User: What chemical problem does this site on the heme-binding protein from a Betaproteobacteria bacterium pose for a binder?

The target sequence: MRARLAVGLTLAVFALSVAAQERPPYGESINVDTAKKIAAGAVAESKKNGWRMAVSIVDNHGFPIYFERMDDTQTASIDIALDKAKAAAMFRRPTKAFEDGIAKGRTALLGLRGATPIEGGLPIMVGGKVVGGIGVSGANADQDAAAAMAGLKMIQQ

The starting 94-residue minibinder: QSKEEALKYLLDKVEKAPNPPIRKIYQYLFEMFMAGMPDIFEYDAKKILELGPEDPEYKALMEVVEDFKERFPKLYEEVKEALKKAEEAAKAAQ

Computed backbone of the complex, before any changes:
């Protein structure tokens, strides 16, 4: 009873807000100074938690603006962070969406070029518009996303 | 406005989360709300509940829902009413 209501409540709160949602439009790209500010937030959160991260910031259409790799970050995270950032900007949604879609059985997403299917990529949003993307890799996927969200806090109005 | 305010609220809750299980719930809500994918959200929430009441993620989900009820009681009641109407509509279509 309580568990079913908890699921229903959480779903309905977001369904009331989300059910008719359209994909956010593209806005004007962030510049390099803003990209550096966002990356600094992700790096600071990573340092606070003892995570070693690669952080990639891309423009509103997925082209690189800024990249930072903390010392001793695994090599694979270099391209993974970029791929997460690109996917988030190009598809205007978190990369978690592809991960969870596949987990639910939408295996066609495995063939969708550029849809990096691992949590840690987020659109950078200003005024309801996609102005860039952030991708973080180096720890567990949920920790990557936590660092990315700390980056997004740096430009929140 | 309501979309931007919701995303801002969720991002603040991620930052202020007291432990990783609570942080993960708010991160998940933020990501799925931003993605606009409520059917995947329903699926994942159900999977958390299948873990059982002793699991940290289960406990975190219940805590988040209780905090929501306490903070937004009017919206909580609107949600309850919407769920009732959806159930009634589903029965009427049979």
């Amino acid at each position: 009873m309580r568990a079913r209501l908890a699921v229903g409540l959480t779903l309905a709160v977001f369904a009331l807000s989300v059910a008719a949602q359209e994909r956010p439009p593209y806005g004007e790209s962030i510049n390099v100074d803003t990209a550096k500010k966002i990356a600094a937030g992700a790096v600071a959160e990573s340092k606070k938690n003892g995570w070693r991260m690669a952080v990639s910031i891309v423009d509103n259409h997925g082209f690189p603006i800024y990249f930072e790799r903390m010392d001793d970050t695994q090599t694979a995270s270099i391209d993974i962070a970029l791929d997460k950032a690109k996917a988030a900007a190009m598809f205007r949604r978190p990369t978690k969406a592809f991960e969870d879609g596949i987990a639910k059985g939408r295996t066609a997403l495995l063939g969708l070029r550029g849809a990096t299917p691992i949590e840690g990529g987020l659109p950078i949003m200003v005024g309801g518009k996609v102005v860039g993307g952030i991708g973080v890799s180096g720890a567990n996927a949920d920790q990557d996303a936590a660092a990315a969200m700390a980056g997004l806090k740096m430009i929140q109005q | 406005q309501s979309k931007e305010e919701a995303l801002k609220y969720l991002l603040d809750k991620v930052e202020k989360a007291p432990n990783p299980p609570i942080r993960k719930i708010y991160q998940y809500l933020f990501e799925m709300f931003m993605a606009g994918m409520p059917d995947i959200f329903e699926y994942d929430a159900k999977k958390i509940l299948e873990l059982g009441p002793e699991d940290p993620e289960y406990k975190a989900l219940m805590e988040v829902v209780e905090d929501f009820k306490e903070r937004f009681p009017k919206l909580y009641e609107e949600v309850k009413e919407a769920l009732k109407k959806a159930e009634e509509a589903a029965k009427a279509a049979q």

Model: The site mixes greasy side chains and exposed backbone with acidic and basic groups, so a binder must cover nonpolar surface while accommodating charges. Every structure and outcome here is computed, not measured. Each step mutates the parent, the best design so far.

User: Binder F68, in helix 4, rests on target V13. Say we introduce F68K: predicted gain, loss or no change in binding?

Model: A large predicted loss, with no reliable pose. Lysine probably puts a charge where nonpolar packing is needed.

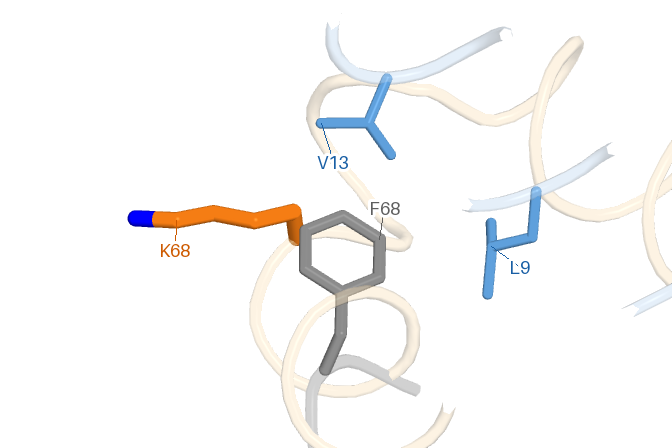
F68K laid onto the parent's pose near target L9 and V13, with the old side chain gray, the new orange and target residues blue. Throughout, dashed lines are the polar contacts of just the one model drawn; a bond that most other predictions lack is treated as absent in the text.

User: Binder E31 touches target P94, K96 and M149 near acidic E119, and binder I40 touches target D100. Does E31A/I40F make a weaker binder in the model?

Model: Yes, a far weaker one. No dependable pose emerges, so neither mutation can be singled out.

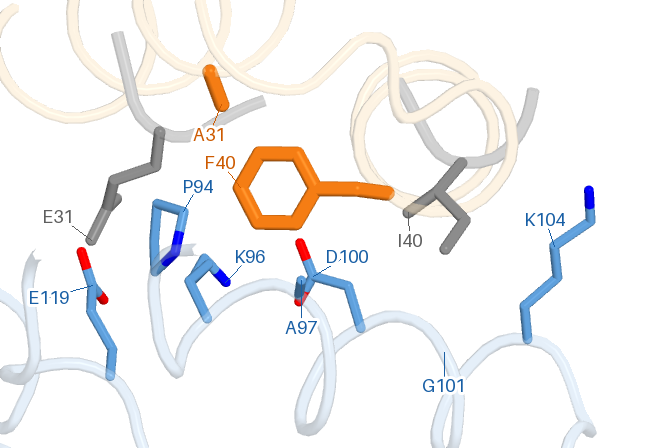
E31A/I40F laid onto the parent's pose, near target P94, K96, D100 and E119.

User: Binder D12, in helix 1, forms a salt bridge with target K153. Is D12E predicted to strengthen or weaken binding?

Model: Predicted to weaken it. E12 only grazes K153, and binder M62 and L83 lose their contacts. The longer side chain may misplace the charge.

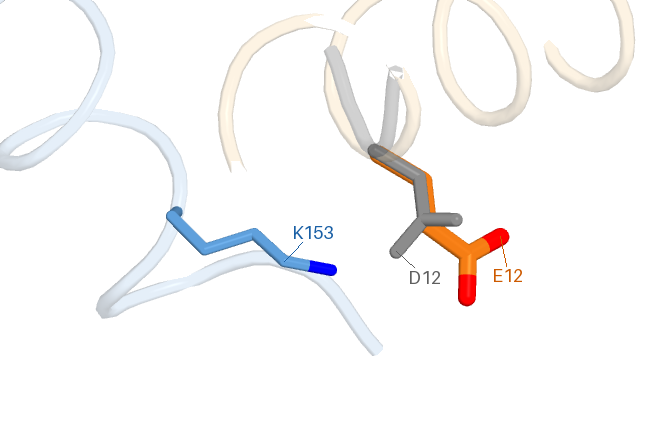
D12E beside target K153.

User: Binder L10 lies against target F14, and binder Y58 brushes target A3. Is L10V/Y58L expected to enhance or reduce affinity?

Model: Expected to reduce it sharply. Neither new residue holds a contact, and binder L29 also leaves F14. Smaller side chains may loosen the packing.

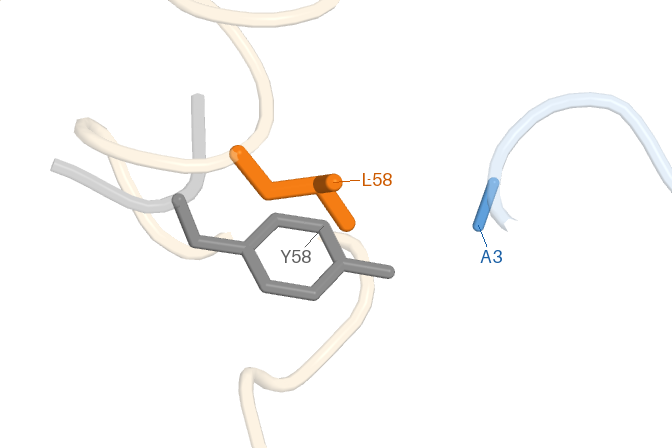
Y58L near target A3.

User: Binder F30, in helix 2, sits on target L122, M149 and L152; binder loop residue M37 touches target A97. With F30W/M37E, gain, loss or no change?

Model: A predicted gain, making this the parent. W30 meets the same hydrophobic patch with a larger ring, while E37 forms salt bridges with target R23 and R93. Either could be responsible.

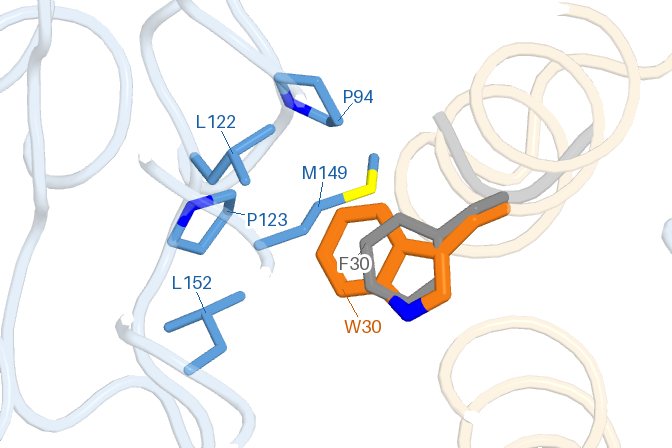
F30W among target P94, L122, P123, M149 and L152.

User: Binder A82, in helix 5, has no stable target contact. Would A82W weaken predicted binding?

Model: No, it strengthens it, and is carried forward. W82 makes no lasting contact either, and binder K3, L29 and M32 lose theirs, so the contacts don't explain the gain.

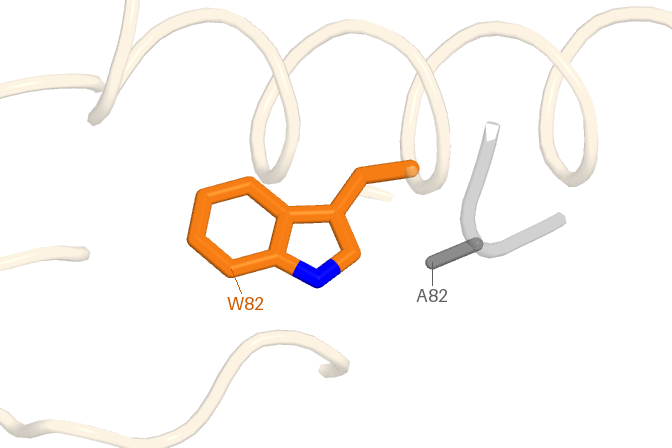
A82W, with the old binder laid onto the new pose and no target residue close enough to draw.

User: Binder L11 packs against target M149, L152 and K153, and binder D12 pairs with K153. Is L11F/D12R predicted to strengthen or weaken binding?

Model: Predicted to weaken it. F11 adds target Q156, but R12 holds no contact, and binder R23 and Q27 lose their bonds to target D142. Charge reversal beside K153 may hurt, though the bulkier ring could too.

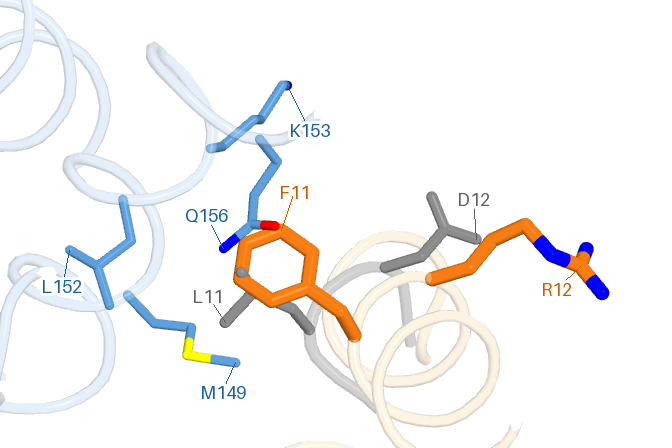
L11F/D12R near target M149, L152, K153 and Q156.

User: Binder E37 pairs with target R23 and R93. Is E37F expected to raise or lower affinity?

Model: Expected to lower it. F37 lies against both arginines without salt bridges, the pose shifts, and binder A35 loses its backbone hydrogen bond to target R23. This basic spot appears to prefer an acid.

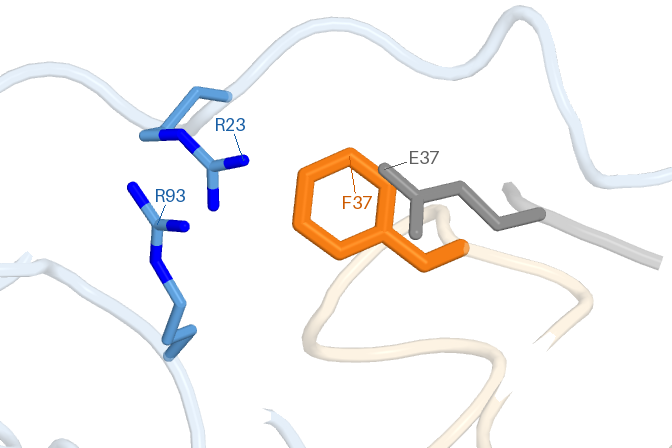
E37F near target R23 and R93, with the old binder laid onto the new pose.

User: Binder F41, in helix 3, has no steady contact in this parent. Suppose we make F41L: gain, loss or neither?

Model: A predicted loss. L41 reaches target L11 and F14, but the pose moves and binder E42 loses its salt bridge to target K104. The new contacts may come at the cost of a better placement.

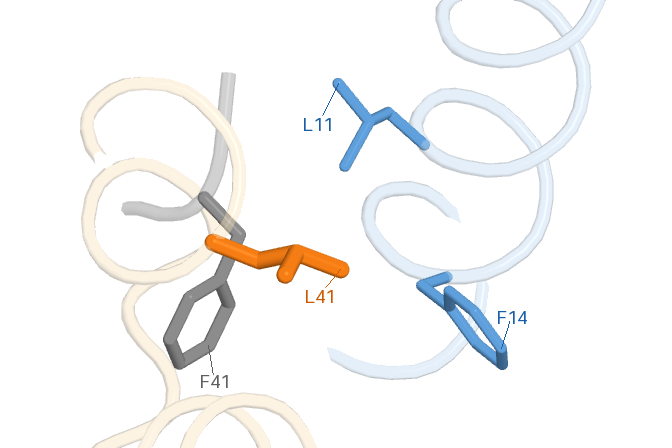
F41L near target L11 and F14, with the old binder laid onto the new pose.

User: Binder E31 still sits near target E119, and binder M34 touches target P94, P123 and M125. Does E31M/M34Y give a weaker binder in the model?

Model: A stronger one, and the new parent. M31 rests on P94, while Y34 hydrogen-bonds to the backbone of strand residues P123 and M125 and packs against them and L152. Relieving repulsion and satisfying backbone groups could both help, even though binder E37 loses target R93.

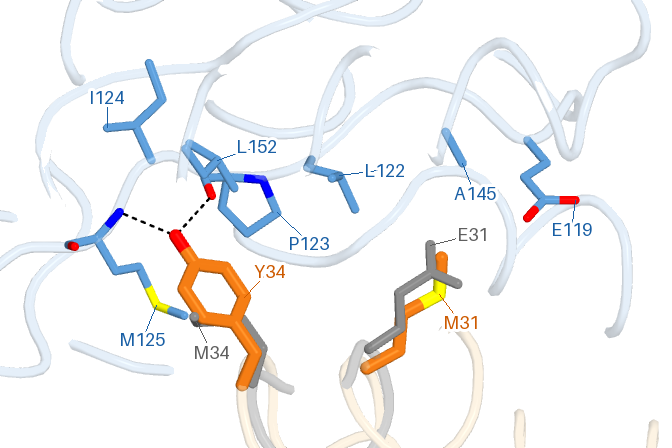
E31M/M34Y near target E119, P123, M125 and L152, with the old binder laid onto the new pose.

User: Binder E15 pairs with target K48 and K153 but lies near E45; binder E88 has no steady contact. Is E15K/E88R predicted to strengthen or weaken binding?

Model: Neither; predicted binding stays about the same, so the parent stands. K15 pairs with E45 but now faces K48, and R88 engages nothing. Among mixed charges, attraction and repulsion probably just trade places.

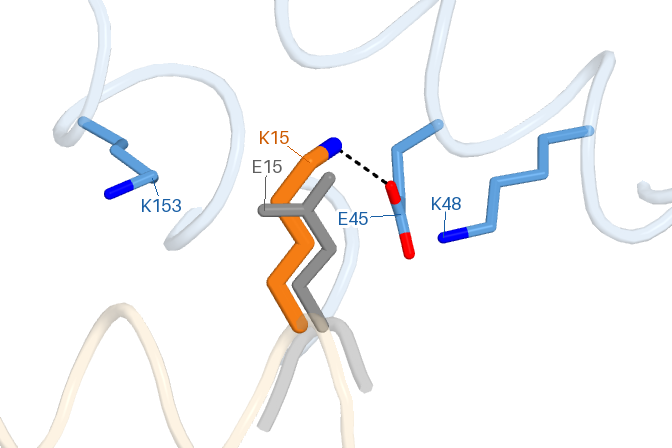
E15K among target E45, K48 and K153.

User: Binder Q27 hydrogen-bonds to the backbone of target D142 and touches A146 and M149; binder Y34 holds the target's strand. Is Q27E/Y34E expected to enhance or reduce affinity?

Model: Expected to reduce it greatly. E27 sits near acidic target E119, E34 merely touches M125, and both positions lose their backbone hydrogen bonds. These glutamates cannot donate such bonds, which likely matters.

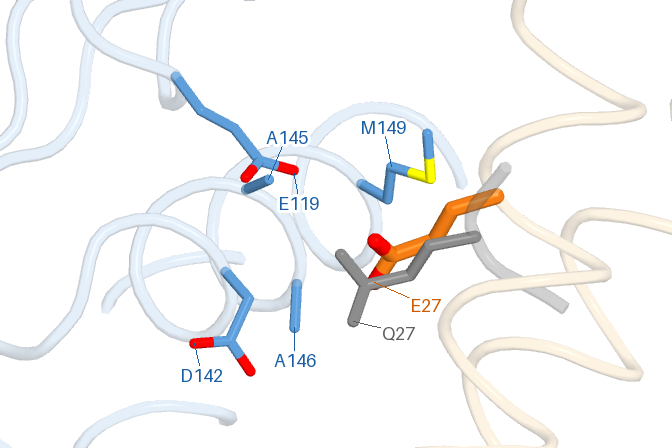
Q27E near target E119, D142, A146 and M149.

User: Binder P38 has no stable contact, and binder D44 pairs with target K96 near D100. Say we try P38D/D44E: gain, loss or no change?

Model: No real predicted change, and it isn't kept. D38 finds no partner, while E44 retains both the salt bridge and the nearby like charge. Either acid seems to serve.

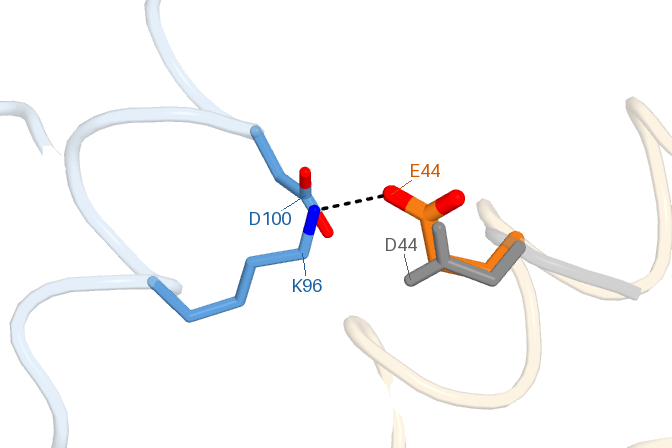
D44E beside target K96 and D100.

User: Binder Y28 leans on target K96, and binder Y43 on target D100, A103 and K104. Would Y28A/Y43W weaken modelled binding?

Model: No, it is about equivalent, so the parent stays. W43 covers the same residues, A28 loses contact, and binder D12 loses its bridge to target K153. The ring at 28 looks dispensable, unless W43 compensates.

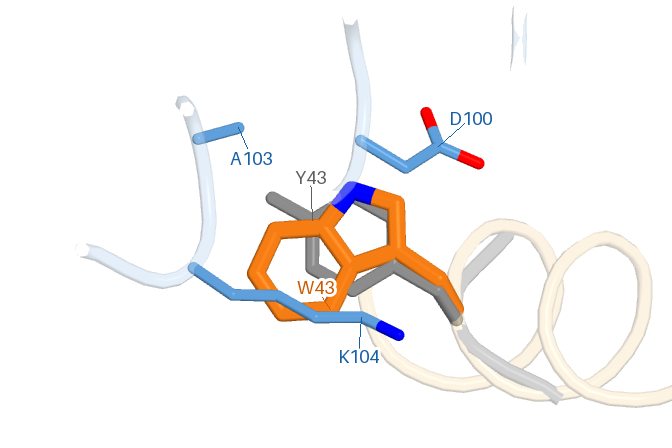
Y43W against target D100, A103 and K104.

User: Binder L11 now touches target M149 and K153, and binder R23 pairs with target D142. Is L11F/R23A predicted to strengthen or weaken binding?

Model: Predicted to weaken it severely. F11 again adds target Q156, while A23 holds nothing. Both L11F variants lose the D142 salt bridge, a plausible cause, but neither isolates the phenylalanine.

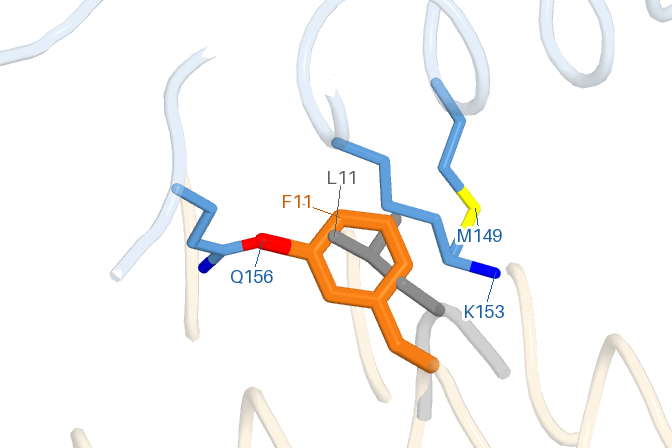
L11F near target M149, K153 and Q156.

User: Binder R23 bridges to target D142, and binder Y43 covers target D100, A103 and K104. Is R23K/Y43G expected to raise or lower affinity?

Model: Expected to lower it substantially. K23 pairs with target E45 instead, and G43 loses the packing. Arginine's geometry may matter, but glycine also removes a ring and may destabilize helix 3.

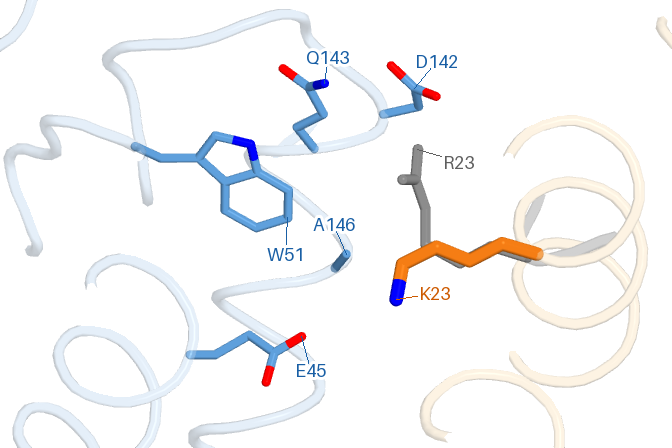
R23K among target E45, W51, D142, Q143 and A146.

User: Binder E15 pairs with target K48 and K153, and binder Q27 bonds to target D142's backbone. With E15S/Q27W, gain, loss or no change?

Model: A large predicted loss, with no trustworthy pose. Since position 15 tolerated lysine, crowding by W27 is the likelier suspect, though unproven.

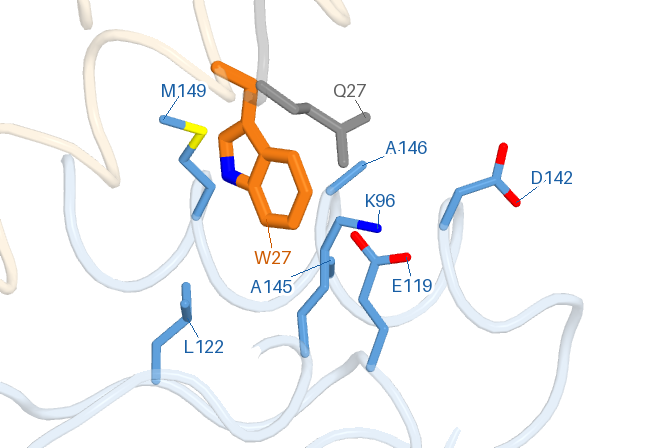
Q27W laid onto the parent's pose, near target E119, D142, A146 and M149.

User: Which design comes out best?

Model: The one carrying F30W/E31M/M34Y/M37E/A82W, predicted to bind far better than the start, with a confidently modelled interface.

Its sequence: QSKEEALKYLLDKVEKAPNPPIRKIYQYLWMMFYAGEPDIFEYDAKKILELGPEDPEYKALMEVVEDFKERFPKLYEEVKEWLKKAEEAAKAAQ

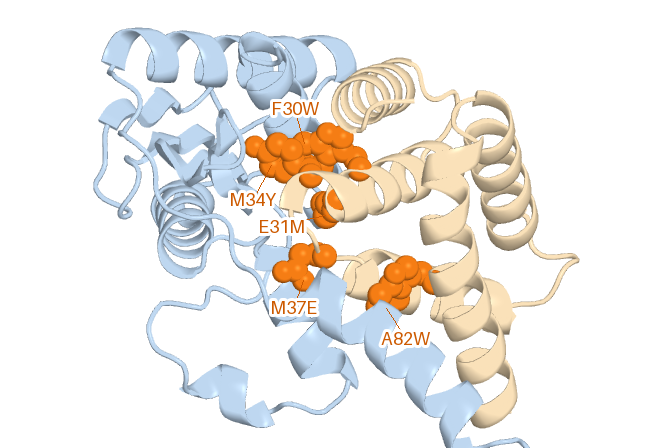
The final complex, target pale blue and binder pale orange, with side chains that differ from the start as orange spheres.

User: What does this target want from a binder?

Model: The predictions favor an interface centered on binder helix 2: tryptophan at 30 over target L122, M149 and L152, methionine at 31 on target P94, and tyrosine at 34 bonding to the strand backbone. Glutamine at 27 and arginine at 23 hold target D142. Most of these preferences rest on paired mutations, so individual credit is uncertain.

Around that core, they favor an acid at binder 37 facing target R23, aspartate at 12 near target K153, either acid at 44 for target K96, and an aromatic ring at 43. Position 15 appears to accept either charge, and tryptophan at 82 helps for unclear reasons.

They disfavor acids at 27 and 34 together, a charge replacing binder F68, shrinking binder F41, and trading the salt bridges at 23 or 37 for extra nonpolar contact.